Side-chain changes in a minibinder against a GlmZ-inactivating NTPase

The target, a GlmZ-inactivating NTPase from Botryosphaeriaceae (possibly just one domain): MSRAASPQDNVPRYTLCLVSHSNSPPLRPEPAFQFDLHSVPNPPRAMRQAMTGKHRDLQTALLQDTAFCAELNRAYGIIKAAMTEFELSRRRPPPHRPTAPSTTEQDPDVLLVGCFCSKGKHRSPAFVESLVETEEWPSTWHVKAIHRELDDVTDKDNHYE

The starting binder, 76 residues long: SPEELFREFMKMFKEAKELYEEVTDPKLKKEIKFVIGQFEQNKKIFERFTSEIILSAVLELMRGALEMVQEKAAAL

The predicted pose of the binder on its target:
């Protein structure tokens, strides 16, 4: 009774869910980490009127800003440390018998991170897109971007409000 | 221990605030103020987490940021 492992057996165990949002309302459920982008300068008004943080040209403009890049570096370092903590806490052998039934409805294998600015249209979506594209995340993690104020409401993905 | 990590974090935070008051170069002063803002955000992580892995990473990030502005100030 032997079975060769398929190439697809290396499915990521964990999900990093990066959500861009406006300052209000707060993200629900409460994220593990939040990154406040109010101290990052807005891009020029002409760009803000023509495009959102999902547009490459606006992302490129923000990547020229030292505050934006410093905050990216900070977020990357903190999230990587949290990923390490997640993996270590999940490597312990499970008890032979559950000690208590779980009543939580949140997925314990999801790390939720909120990134916000005033309107949720420019700085925070650009920040999330840049995080997704910055450096290779560990292969044990699926990285997912959600833009609360920008994504289509045609009910495709899970909701974080 | 988380308490020792927090104590070191707050010591560095104080050093950043003191450097801000000493520096007169407008560009560097603005960079230090940004670092102070990062300290303020990261303090919230110490309030919510006890993981030494996470807290040590925060401390090392902030040590690097503080050292960078201290080196620039010394070069003036």
């Amino acid at each position: 009774m032997s079975r060769a492992a398929s190439p697809q057996d290396n499915v990521p165990r964990y999900t990093l869910c990066l959500v861009s949002h406006s300052n209000s309302p707060p993200l629900r459920p409460e994220p593990a980490f939040q990154f406040d982008l109010h101290s990052v300068p807005n891009p020029p008004r002409a760009m803000r009127q023509a495009m959102t943080g999902k547009h490459r040209d606006l992302q490129t403009a923000l990547l020229q800003d030292t505050a934006f890049c410093a905050e990216l570096n900070r977020a990357y370092g903190i999230i990587k440390a949290a990923m390490t903590e997640f993996e270590l806490s999940r490597r312990r052998p499970p008890p032979h018998r559950p000690t208590a039934p779980s009543t939580t409805e949140q997925d314990p294998d999801v790390l939720l991170v909120g990134c916000f600015c005033s309107k949720g249209k420019h700085r925070s979506p650009a920040f999330v897109e840049s995080l997704v594209e910055t450096e290779e995340w560990p292969s044990t993690w699926h990285v997912k971007a959600i833009h609360r104020e920008l994504d289509d409401v045609t009910d495709k993905d899970n909701h974080y409000e | 221990s988380p308490e020792e990590l927090f104590r070191e974090f707050m010591k560095m935070f104080k050093e950043a605030k003191e450097l801000y008051e000493e520096v007169t170069d407008p560009k560097l002063k603005k960079e230090i103020k940004f670092v102070i803002g990062q300290f303020e955000q990261n303090k919230k992580i110490f309030e919510r987490f006890t993981s030494e892995i996470i807290l040590s990473a925060v401390l090392e990030l902030m040590r690097g940021a503080l050292e960078m502005v201290q080196e620039k100030a010394a070069a003036l």

The site combines a target helix running through A67, E71, R74, I78, A81 and E85 with a strand from F33 to D36 and the loops beside it. The binder meets it with helices 2 and 3 and the loop between them. All structures and outcomes here come from computational prediction, and none is a lab measurement. Each trial mutates the baseline, meaning the best binder so far.

Trial 1. I53H replaces a helix 3 isoleucine that rests on target A81 and T84. The predicted association is strongly disfavored relative to the baseline. No reliable pose emerges, but a polar ring plausibly makes a poor cover for this small, mostly nonpolar patch.

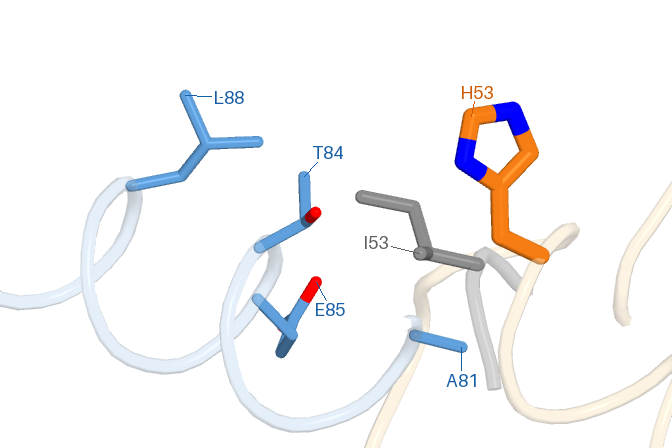
I53H near target A81, T84, E85 and L88, with the old side chain gray, the new one orange and target residues blue. Throughout, dashed lines are the polar contacts of just the one model drawn; the text counts only contacts that most of the models share.

Trial 2. M12L changes a helix 1 methionine with no consistent target contact. The binder is now predicted to bind more readily, so L12 joins the baseline. Leucine makes no lasting contact either, so the interface doesn't explain the gain; better packing within the binder is one possibility.

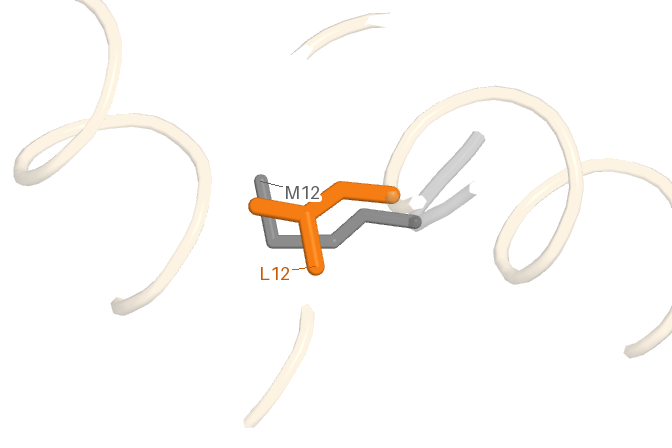
M12L, with no target residue close enough to show.

Trial 3. F34G removes a helix 2 ring that lies against target S39 and A67. Applied to the baseline, it disfavors predicted binding. Glycine holds no contact, binder Q38 trades its hydrogen bond to target E71 for one to the A70 backbone, and binder Q41 loses its bonds to target D36 and R74. The ring probably helps seat the whole helix.

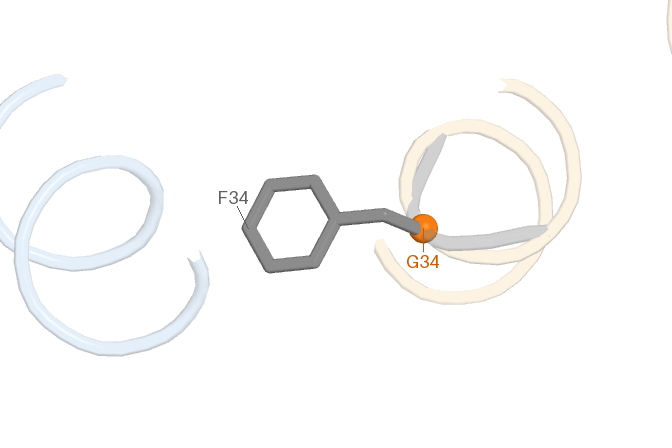
F34G, with the old binder overlaid on the new pose and no target residue close enough to show.

Trial 4. Q41N shortens a helix 2 glutamine that hydrogen-bonds to the target's D36 backbone and to R74, against which it also packs. In the model, this appears to compromise binding severely. Asparagine only grazes R74. It offers the same amide, so the likely problem is reach.

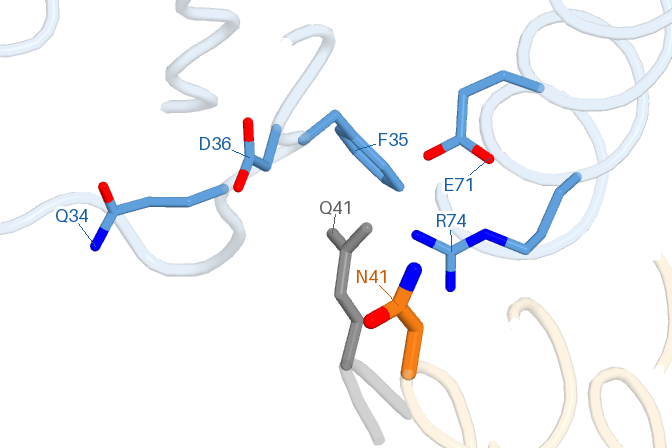
Q41N near target F35, D36, E71 and R74.

Trial 5. Q41H swaps that bridging glutamine for a ring, while E47P changes a helix 2 glutamate with no regular target contact. For the binder carrying both, the computed association is heavily disfavored. There is no dependable pose to inspect. Histidine could miss the glutamine's hydrogen bonds and proline could distort the helix, but the two effects can't be separated.

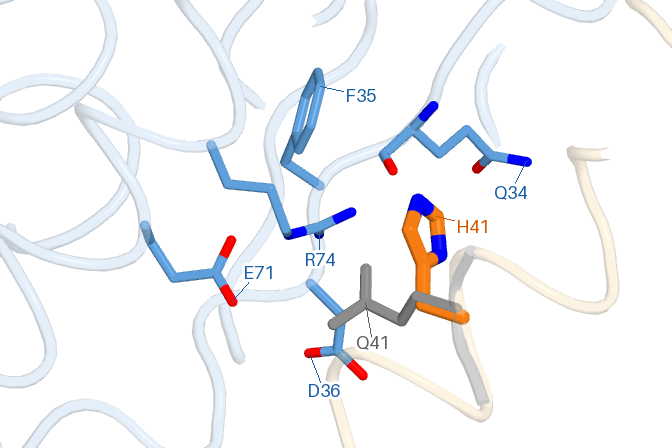
Q41H near target D36, E71 and R74, with the variant overlaid on the earlier design's pose.

Trial 6. N42H replaces a helix 2 asparagine that hydrogen-bonds to and leans on target R74. This binder is expected to bind far less readily. Histidine settles against target F35 and I78 instead, while binder Q41 loses R74 and binder Q38 loses its bond to target E71. The bulkier ring seems to upset the polar network around the arginine.

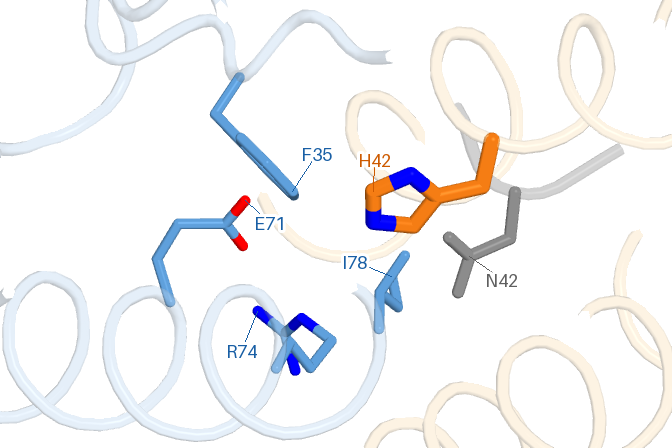
N42H near target F35, E71, R74 and I78.

Trial 7. F49H changes a loop phenylalanine that, in this baseline, touches target F33, A100 and P101. The mutation favors predicted binding and is carried forward. Histidine keeps the F33 contact, gives up A100 and P101, and adds a hydrogen bond to the target's A32 backbone. A ring that can both pack and hydrogen-bond probably suits this strand edge.

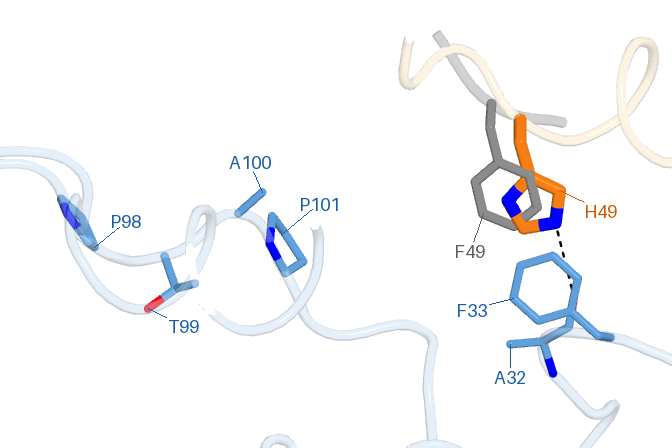
F49H near target A32, F33, A100 and P101.

Trial 8. Q38Y replaces a helix 2 glutamine that bonds to target E71 and lies along R74, and H49M replaces the histidine against target A32 and F33. Together they appear to compromise modelled binding badly. No convincing pose is found. Tyrosine may crowd the target helix, and methionine can't reproduce histidine's hydrogen bond, but neither can be singled out.

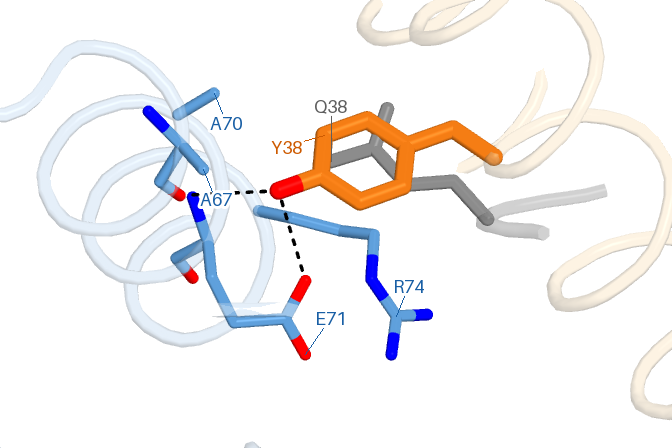
Q38Y near target A67, A70, E71 and R74.

Trial 9. F34H alters the ring now touching target S39, A67 and E71, while Q38G removes the side chain contacting target E71 and R74. The predicted association is strongly disfavored against the baseline. H34 retains only A67, and G38 hardly reaches R74. Thinning two contacts on neighboring helix turns likely loosens this end of the interface, though each one's share is unknown.

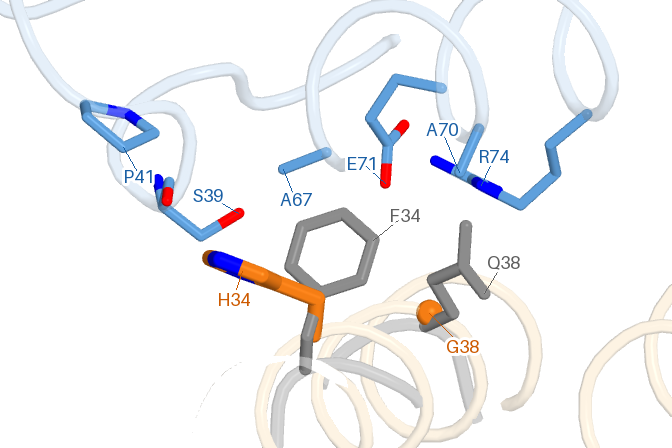
F34H and Q38G near target S39, A67, E71 and R74.

Trial 10. I45K puts a charge in place of a helix 2 isoleucine nestled against target F33 and I78. The binder is predicted to bind much less readily. It has no trustworthy pose, but burying lysine between hydrophobic residues, near the positive target R74, would presumably be costly.

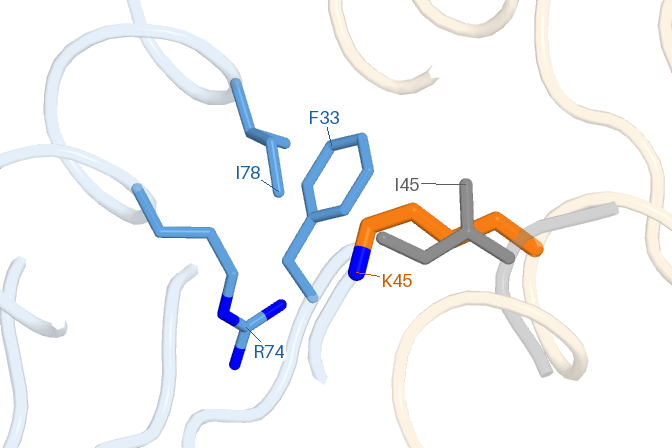
I45K near target F33, R74 and I78, with the variant overlaid on the earlier design's pose.

Trial 11. F34Y adds a hydroxyl to the ring on target S39, A67 and E71. This disfavors computed binding. Tyrosine packs against target A67 and A70 and hydrogen-bonds to E71 and the backbones of A67 and E71, but leaves S39. The contacts don't readily explain the decline; perhaps the new bonds fail to repay the cost of taking the hydroxyl out of water.

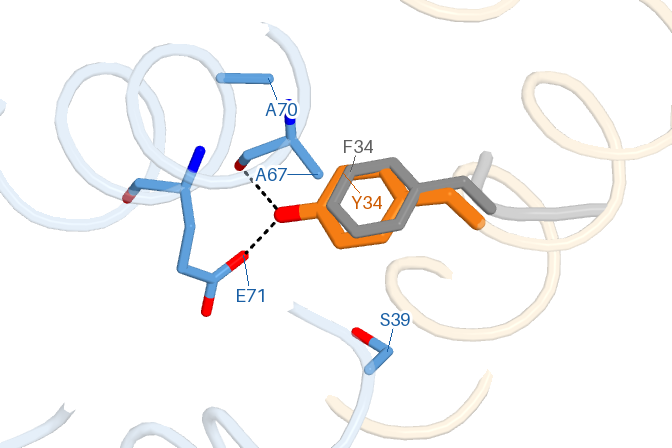
F34Y near target S39, A67, A70 and E71.

Trial 12. F34E makes that same position acidic, and R48Q changes a helix 2 arginine that only brushes target E30 and Q34 in this baseline. The pair appears to cut predicted binding sharply. Neither new residue holds a contact, binder Q38 loses its bond to target E71, and binder Q41 lets go of target D36. Losing the ring and placing an acid near E71 is a plausible cause, but R48Q may contribute.

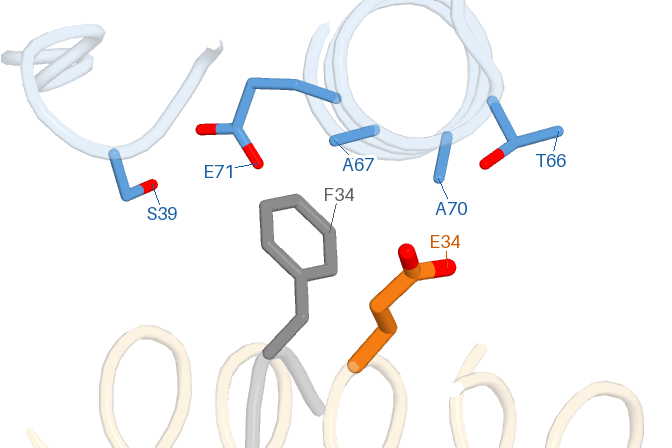
F34E near target S39, A67, A70 and E71.

Trial 13. V58M and L61W enlarge two helix 3 residues, the valine on target I78 and the leucine on target R74 and G77. With both, the modelled association is disfavored relative to the baseline. M58 still meets I78, while W61 spreads over target A70, N73 and R74, hydrogen-bonding to N73 but leaving G77. The added bulk at either position may keep the helices from sitting closely.

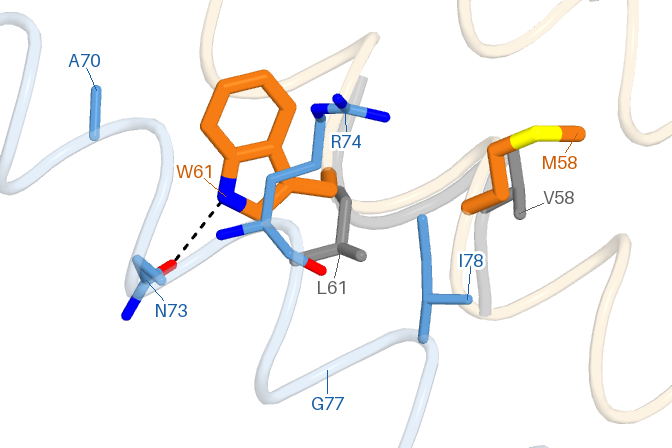
L61W and V58M near target A70, N73, R74, G77 and I78.

Trial 14. Q41R lengthens and charges the glutamine linking target D36 and R74. The binder is expected to bind far less readily. R41 forms a salt bridge with target E71 but sits close to the like-charged R74. Binder Q38 loses its E71 bond, and binder F34 slips off target S39 and E71. Repulsion and displaced neighbors seem to outweigh the new ion pair.

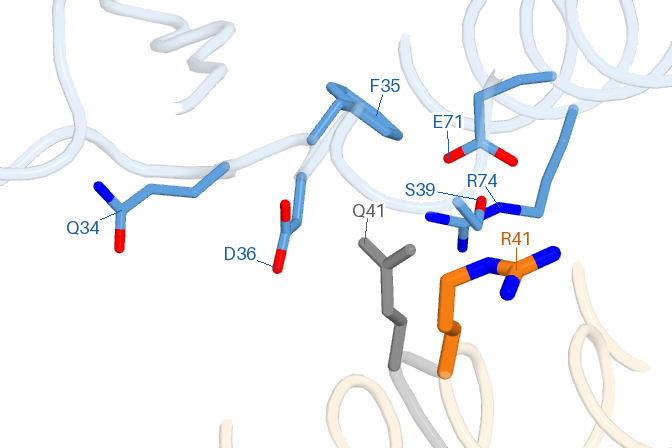
Q41R near target D36, S39, E71 and R74.

Trial 15. I54M replaces a helix 3 isoleucine tucked among target F33, A81, A82 and E85. It strongly disfavors predicted binding. Methionine keeps all but E85, yet packing is also lost between binder I45 and target F33, binder Q41 and target D36, and binder F34 and target E71. The compact, branched shape probably helps position the rest of the interface.

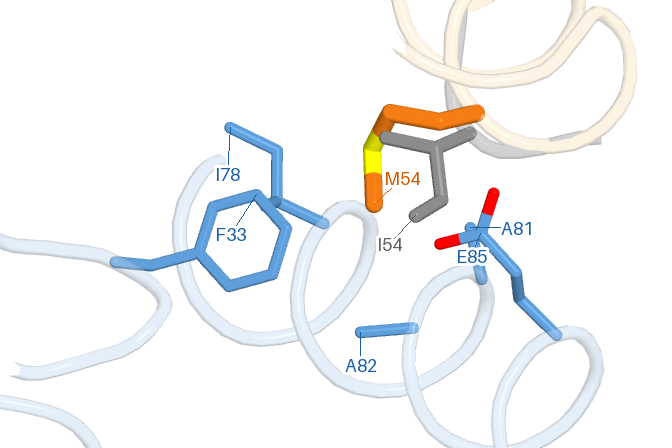
I54M near target F33, A81, A82 and E85.

Trial 16. Q41L removes the amide that bonds to target D36 and R74. In the prediction, it appears to compromise binding greatly. Leucine just skims target E71 and R74, while binder F34 and Q38 also lose packing. A nonpolar side chain seems a poor match for this charged patch.

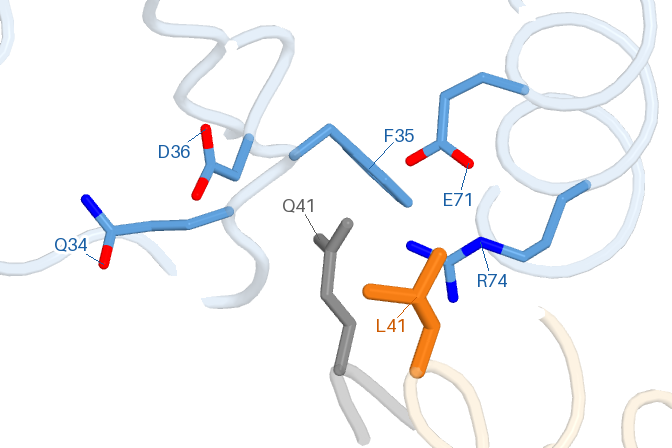
Q41L near target D36, E71 and R74.

Trial 17. A16L enlarges a helix 1 alanine with no stable target contact, and N42D turns the asparagine bonded to target R74 into an acid. The predicted association is favored over the baseline, and both mutations are kept. D42 packs against R74 and forms a salt bridge with it. Binder M62 now reaches R74 too, though binder F34 loses target E71. Charge pairing is the obvious explanation, but L16, still off the interface, could help through the fold.

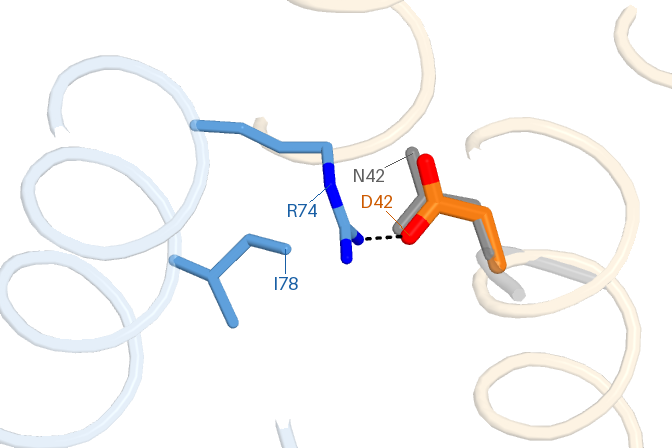
N42D near target R74 and I78.

Trial 18. Q41E swaps the amide contacting target D36 and R74 for an acid of the same length. The binder is predicted to bind about as before, so Q41 stays. E41 drops the glutamine's hydrogen bonds and lies near the like-charged D36, and binder D42 stops packing on R74. These contacts don't explain the tolerance, though attraction to R74 might offset the losses.

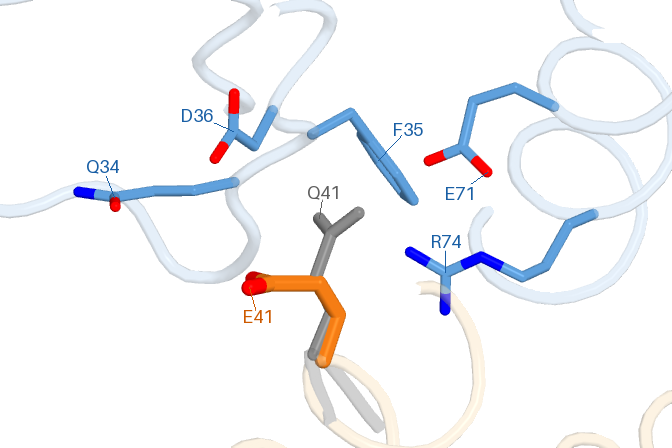
Q41E near target D36, E71 and R74.

Trial 19. H49Y changes the loop ring on target A32 and F33, while M62Q changes the helix 3 methionine resting on target R74. The pair is roughly binding-neutral in the model and isn't kept. Tyrosine preserves both the backbone hydrogen bond and the F33 packing, Q62 scarcely meets R74, and binder R48 picks up packing and a backbone bond at target A32. Small gains and losses may cancel.

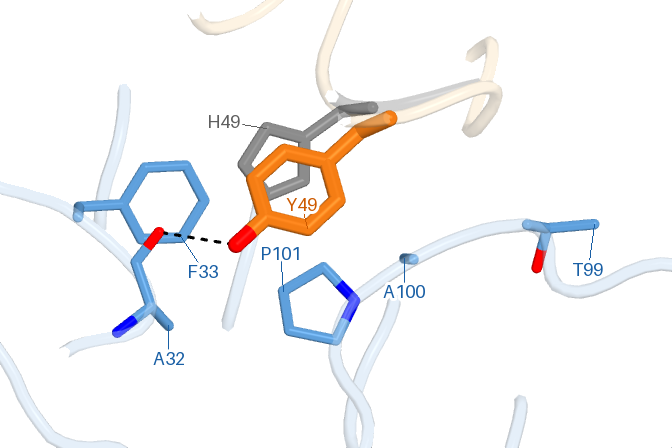
H49Y near target A32, F33, A100 and P101.

The best design overall comes from trial 17 and carries M12L, A16L, N42D and F49H. It has a confidently modelled interface and is predicted to bind far better than the starting binder.

Its sequence: SPEELFREFMKLFKELKELYEEVTDPKLKKEIKFVIGQFEQDKKIFERHTSEIILSAVLELMRGALEMVQEKAAAL

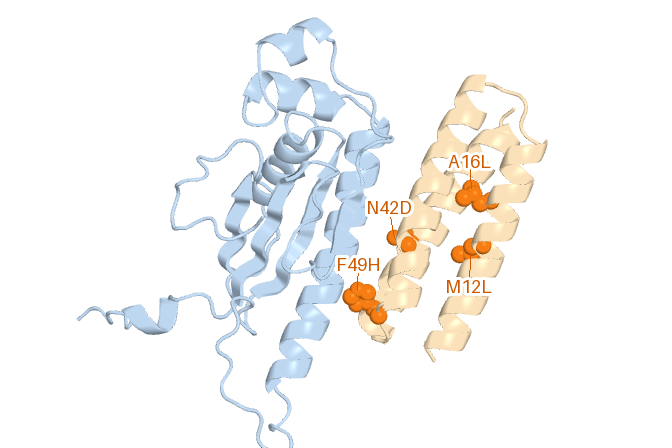
The final complex, with the target pale blue, the binder pale orange and side chains that differ from the start as orange spheres.

For this target, the predictions favor a closely fitted hydrophobic patch beside a polar network. Branched binder residues I45, I53, I54 and V58 cover target F33, I78, A81, A82 and T84, with L61 over G77. Binder F34 holds the end near target S39 and A67, where both glycine and tyrosine fare worse than phenylalanine.

Around target R74, the models favor Q38, Q41 and D42, the aspartate having arrived together with L16. Position 41 seems to need glutamine's length and polarity, with glutamate tolerated alongside D42. Position 49 suits a ring that packs on target F33 while hydrogen-bonding to the A32 backbone. Nearby, binder R48 pairs with target E30 and S51 bonds to target E85. The favored design also has leucines at 12 and 16, away from the interface.

The predictions argue against polar or charged replacements at 45 and 53, methionine at 54, enlarging 58 and 61 together, histidine at 42, and a shorter, nonpolar or positive side chain at 41. A new hydrogen bond or salt bridge is not enough on its own, particularly when neighboring contacts are lost to make it.